Interviewer: The target is holo-[acyl-carrier-protein] synthase from Sulfoacidibacillus: MVQGVDIVEIARIARLAQRSRFLKRIYTVQELALIEGVNAARRAEILAGRFAAKEAVMKAFGSLLLNFPSNAKRQLAAVDHKARSMGVSFHEIETLSHLSGAPLLRLHGEAEQIARHYKLSRFSVSLSHTREVAIAFVILS

The starting minibinder is: MPSPDFRAEVREWAARNEPRFARSYGALVAAIRQLMDIILSLSDDDEDEEVDAVLDVIDDMEEEFRRSQSRRRSRSSSRSRSSSRR

Modelled complex:
Amino acid sequence: MVQGVDIVEIARIARLAQRSRFLKRIYTVQELALIEGVNAARRAEILAGRFAAKEAVMKAFGSLLLNFPSNAKRQLAAVDHKARSMGVSFHEIETLSHLSGAPLLRLHGEAEQIARHYKLSRFSVSLSHTREVAIAFVILS
Amino acid sequence: MPSPDFRAEVREWAARNEPRFARSYGALVAAIRQLMDIILSLSDDDEDEEVDAVLDVIDDMEEEFRRSQSRRRSRSSSRSRSSSRR
């Protein structure tokens, strides 16, 4: 079991999300479908929450190296580099919605292969926000 | 903050790292993530021009990767045709 958490400023995401090029590089087509027809405040919340979820998963993957060390000193030197260079794209970490409204975390591509390699088969995400920040907490088990 | 030096710096960084991208799709993806993190760190005063500069570099990096992969497949096919079939 591994966990990750991330906090992101909603206003920062909202400003960047005015660019379709930014949206397309971060979010999947299905994630962008979640913001169809919603007002600007809700749009910013949805996008910021999903961005935080992507970052939270990437942090959880980084901690996998700490859970399987062969040498503590080598592990510490490699953690920052490995986590940032694992080659997982933003599109591979997707957070959709159940009919109930609860978030549904899906992994694709390299993210999915990393999870399979470490025998992680259950992906849970919790999202919350204030007016100013969005937070995502993920558990991969 | 002046935009002209920023755009040149990002392009120079991408050029220095191009050999790594050509060898590894994972390295390309990691570099794109690093550039997106830079976009998120930019100040409001310079955001529009600097964001566009980084997005342009990212687009160029992906296009160069696709061209590099196409050239390898084309070169491999040409070598195979000249050595065996025809």

Designer: Every structure and binding outcome here is computed rather than measured.

Interviewer: Would L40M/V51D make the binder better?

Designer: Probably, yes, and both substitutions are kept. Met40, in binder helix 2, still touches target Phe51 but trades Leu16 for Arg12 and Ile13. Asp51, in helix 3, gives up valine's packing on target Arg19 and forms a salt bridge with Arg12. Either could be responsible.

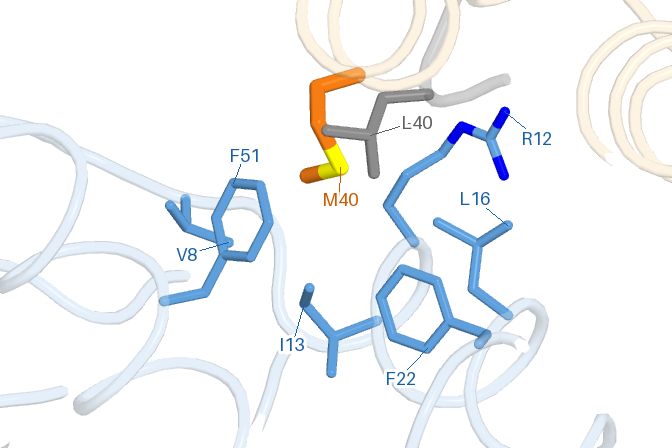
L40M near target Arg12, Ile13, Leu16 and Phe51, with the old side chain gray, the new orange and target residues blue. Only one of the repeated predictions is pictured each time, with dashes for its possible hydrogen bonds; the text goes by what most predictions agree on, which may be fewer bonds.

Interviewer: If D48M/I58T were made, would binding suffer?

Designer: Yes, badly, the model predicts, and it finds no reliable placement. In helix 3, Asp48 pairs with target Arg15 and Arg19, while Ile58 rests against Arg25. Removing the charge or shrinking the hydrophobic side chain might explain it.

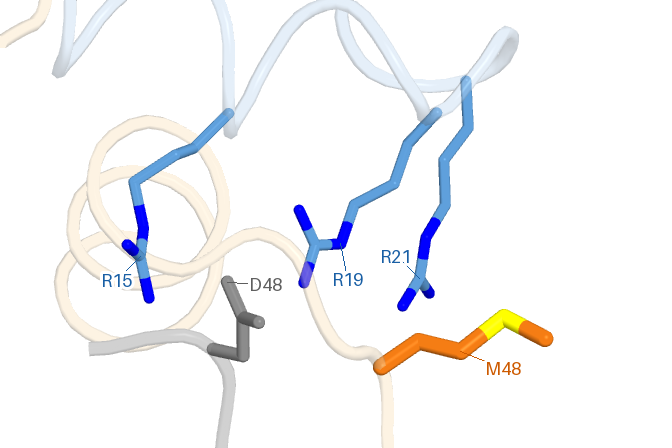
D48M, superimposed on the earlier pose, with target Arg15, Arg19 and Arg21.

Interviewer: Hypothetically, would R33W/D37N make binding worse or better?

Designer: Neither, by prediction, so they are dropped. In helix 2, Trp33 keeps arginine's contacts with target Met58, Val88 and Phe90, adding Lys54, Glu55 and Ile93. Asn37 removes a negative charge near target Glu55. The contacts don't explain why nothing is gained.

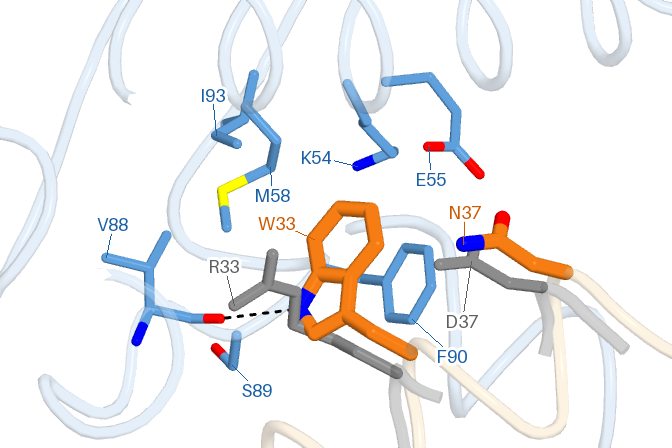
R33W/D37N with target Lys54, Glu55, Met58, Phe90 and Ile93.

Interviewer: Does L55F improve binding, or is it a liability?

Designer: Here it's a large predicted liability. Leu55, in helix 3, touches target Arg21, and phenylalanine also reaches Phe22 and Arg25. However, binder Glu47 loses target Arg12 and binder Asp51 loses Leu16, so the ring may disturb its helix's fit.

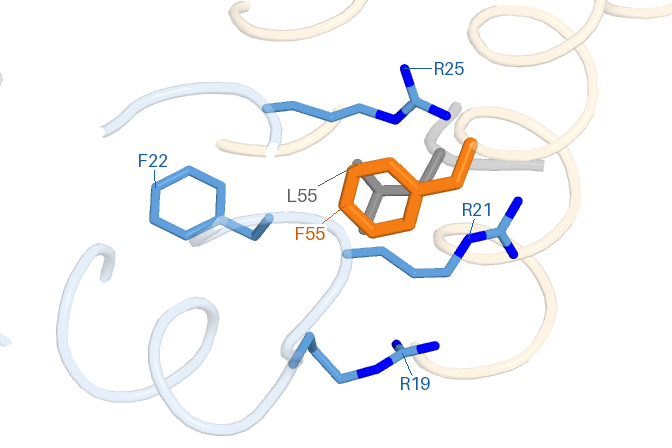
L55F with target Arg21, Phe22 and Arg25.

Interviewer: Real talk, is L55K bad news for binding?

Designer: Yes, predicted binding falls sharply, with no trustworthy pose. Lysine would put a positive charge where leucine meets target Arg21, so repulsion is plausible.

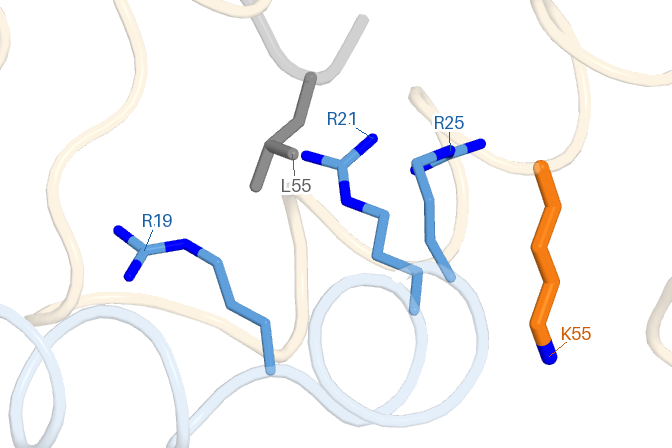
L55K, overlaid on the earlier pose, with target Arg19, Arg21 and Arg25.

Interviewer: Imagine the best design so far with only V29Q added. How would its affinity compare?

Designer: Higher, in the model, so it stays. Like valine, Gln29 in helix 2 lies against the target's Gly87, Val88 and Ser89 loop. The gain may be indirect: binder Tyr25 now hydrogen-bonds to target Glu92 and touches Glu110.

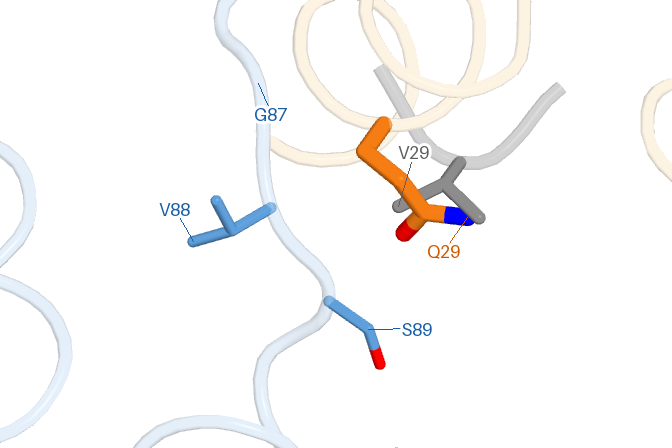
V29Q with target Gly87, Val88 and Ser89.

Interviewer: With Gln29 in place, would L55F make the binder better?

Designer: Probably not; it looks unchanged, so leucine remains. The ring adds target Phe22 to the Arg21 contact, while binder Asp48 loses its backbone hydrogen bond to target Arg19. The effect of this substitution appears to depend on the surrounding sequence.

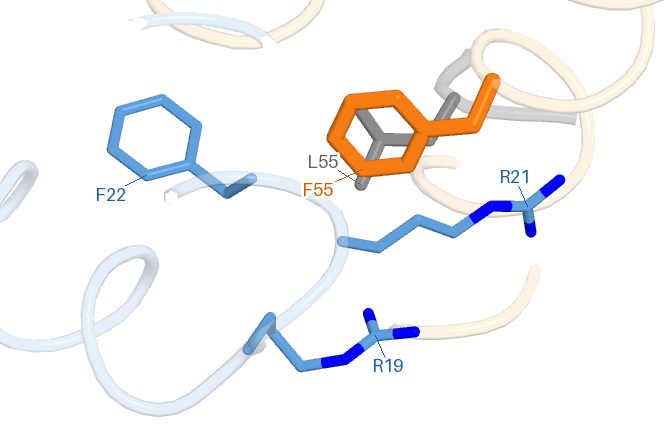
L55F with target Arg19, Arg21 and Phe22.

Interviewer: If S24N/Q29M/R33D/D46W were made, would binding suffer?

Designer: Yes, the predicted drop is large, and the pose is uncertain. Binder Ser24 and Asp46 only graze the target, whereas Gln29 lines its loop and Arg33 now pairs with its Glu55. Aspartate could repel that glutamate, though no substitution is isolated.

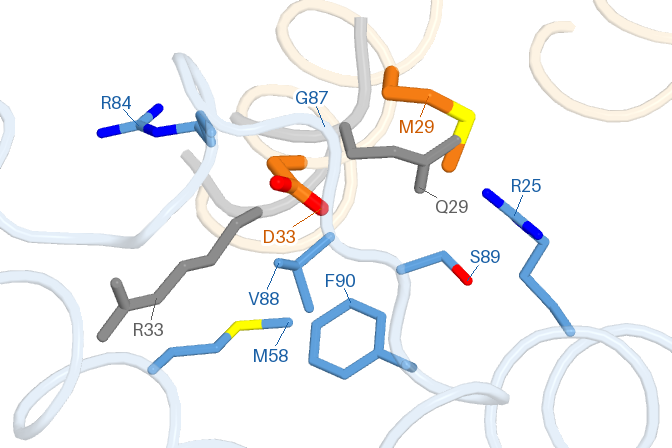
R33D and Q29M with target Met58, Gly87, Val88, Ser89 and Phe90.

Interviewer: Hypothetically, would M36I/L55V make binding worse or better?

Designer: Worse, by prediction. Met36, in helix 2, nestles among target Phe22, Ile26, Phe51 and Phe90. The shorter, branched isoleucine loses Phe22 and Ile26, perhaps underfilling this hydrophobic patch. Val55 still touches target Arg21, but binder Tyr25 loses its partners.

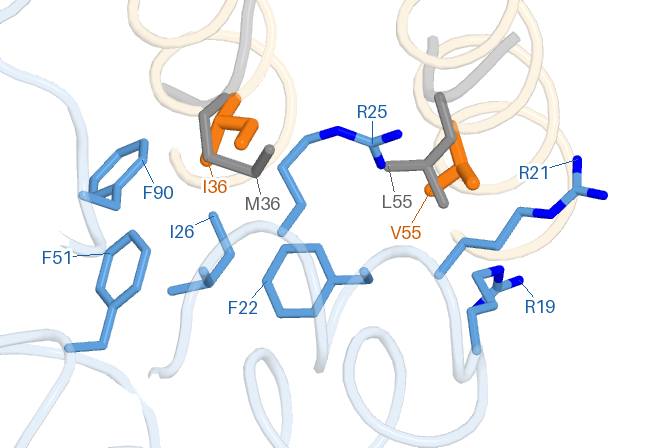
M36I/L55V with target Arg21, Phe22, Ile26, Phe51 and Phe90.

Interviewer: Does D51V/L55F improve binding, or is it a liability?

Designer: It improves predicted binding, and both carry forward. Val51 exchanges salt bridges with target Arg12 and Arg19 for packing on Arg19, keeping Leu16. Phe55 extends from target Arg21 to Phe22 and Arg25. Since L55F alone is neutral in this background, valine seems to help, at least alongside the ring.

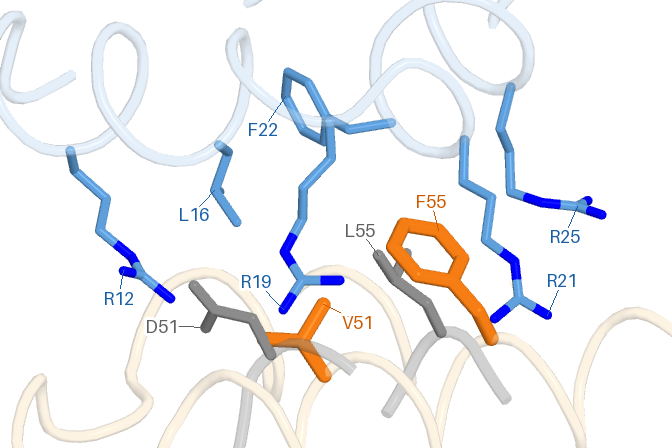
D51V/L55F with target Arg12, Leu16, Arg19, Arg21, Phe22 and Arg25.

Interviewer: Real talk, is R20E/Q29L/L42Y/D44N bad news?

Designer: Yes, computed binding collapses, leaving no dependable pose. Binder Arg20 and Leu42 make only glancing contact, but Gln29 sits on the target loop and Asp44, in helix 3, bridges target Arg12 and Arg15. Neutralizing that aspartate is one possible cause.

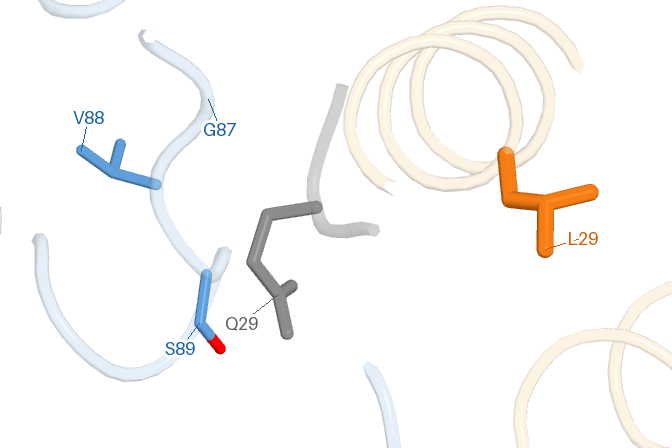
Q29L, placed on the earlier pose, with target Gly87, Val88 and Ser89.

Interviewer: Imagine the best design so far with I32N/M36L. How would affinity compare?

Designer: It is predicted to be lower. In helix 2, Asn32 loses isoleucine's faint touch on target Arg25. Leu36 keeps target Ile26 and Phe90 but misses Phe22, again suggesting that methionine's reach matters.

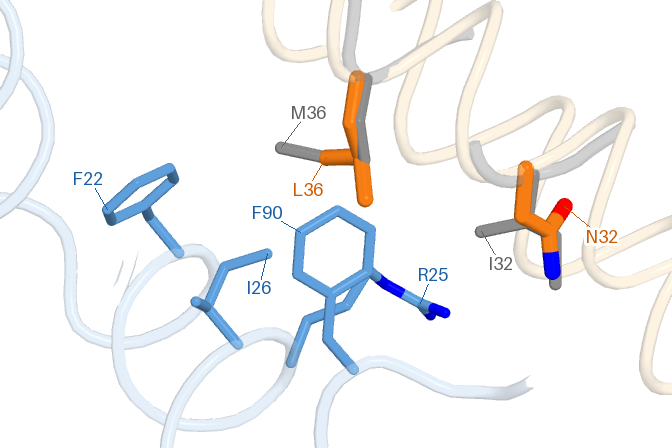
I32N/M36L with target Phe22, Arg25, Ile26 and Phe90.

Interviewer: Would I32V/D48E make the binder better?

Designer: Probably not; it looks worse. Val32 brushes target Phe90 instead of Arg25. Glu48 keeps the backbone hydrogen bond to target Arg19 but loses the salt bridge, so the same charge on a longer side chain may fit less well.

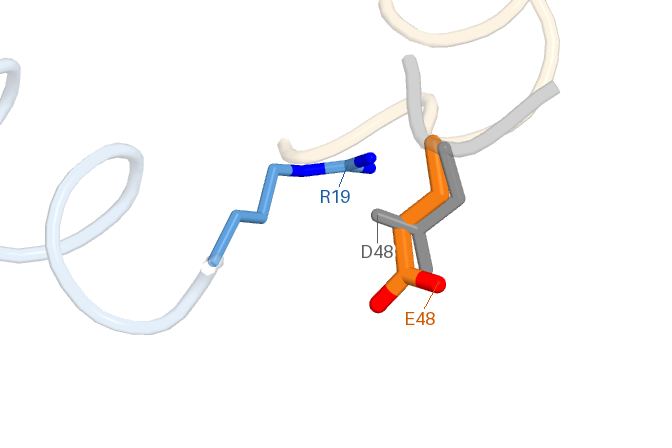
D48E with target Arg19.

Interviewer: If I39A/E62Y were made, would binding suffer?

Designer: Yes, the model expects so. In helix 2, Ala39 hardly reaches target Leu16, which isoleucine packs against. In helix 3, Tyr62 replaces a salt bridge to target Arg25 with packing. Binder Glu47 also loses its salt bridges, and any of these losses could contribute.

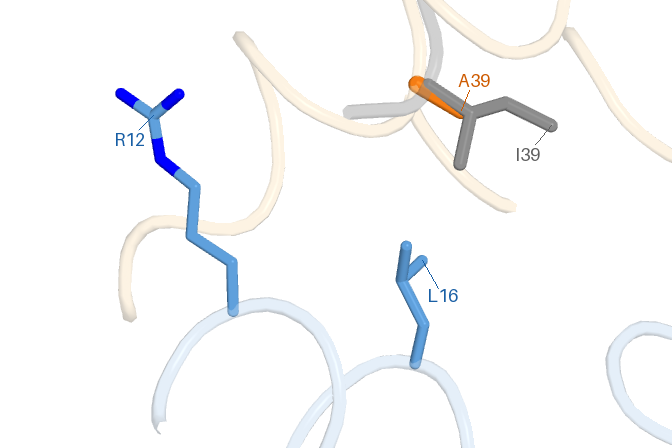
I39A with target Arg12 and Leu16.

Interviewer: Hypothetically, would R20D/A27N/E47L/I58M make binding worse or better?

Designer: Better, by prediction, and all are kept. In helix 3, Leu47 gives up salt bridges to target Arg12 and Arg15 but packs against both and Leu16, plausibly using the arginines' nonpolar stems. Met58 retains target Arg25. Binder Asp20 has no stable contact, and Asn27, like alanine, skims target Arg84 and Ser85. The credit cannot be divided.

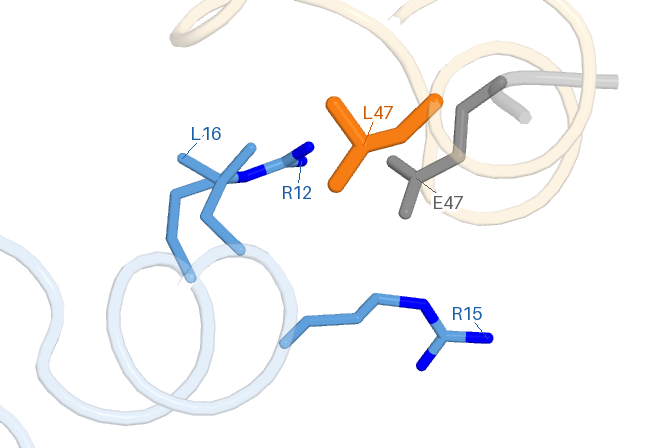
E47L with target Arg12, Arg15 and Leu16.

Interviewer: Does Y25N/M36L improve binding, or is it a liability?

Designer: It's a predicted liability. In helix 2, Asn25 loses tyrosine's hydrogen bond to target Glu92 and scarcely reaches Glu110. Leu36 loses target Phe22 and Phe51. Both replacements may be too short.

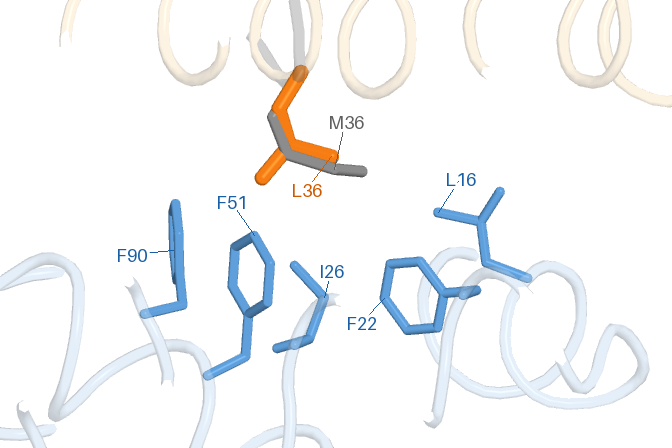
M36L with target Phe22, Ile26, Phe51 and Phe90.

Interviewer: Which design is best overall?

Designer: The one carrying R20D/A27N/V29Q/L40M/E47L/L55F/I58M, with Val51 restored. Its modelled interface is confident and its predicted binding far better than the start's: MPSPDFRAEVREWAARNEPDFARSYGNLQAAIRQLMDIIMSLSDDDLDEEVDAVFDVMDDMEEEFRRSQSRRRSRSSSRSRSSSRR

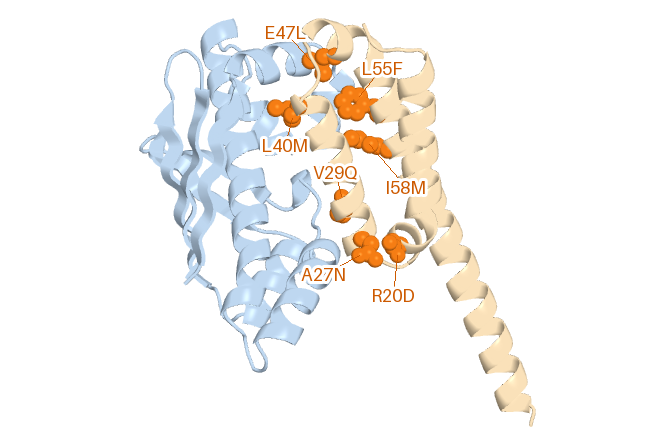
The final complex, with target pale blue, binder pale orange and side chains differing from the start as orange spheres.

Interviewer: What does this target want from a binder?

Designer: The predictions favor hydrophobic packing bordered by acids. In binder helix 2, that means long, flexible Met36 and Met40 around target Phe51, and Ile39 against Leu16. Binder Gln29 covers the target loop, Tyr25 reaches target Glu92, and Arg33 pairs with target Glu55, although a variant with Trp33 holds steady.

In helix 3, the predictions favor nonpolar Leu47, Val51, Phe55 and Met58 along the target's arginines, with binder Asp44, Asp48, Asp52, Asp56, Asp59 and Glu62 supplying salt bridges. Phe55 is favored only in company with Val51.

They argue against lysine at binder position 55 and, less firmly because these substitutions come in groups, against shortening positions 25, 36 or 39, making position 33 acidic, or replacing Asp44, Asp48 or Glu62.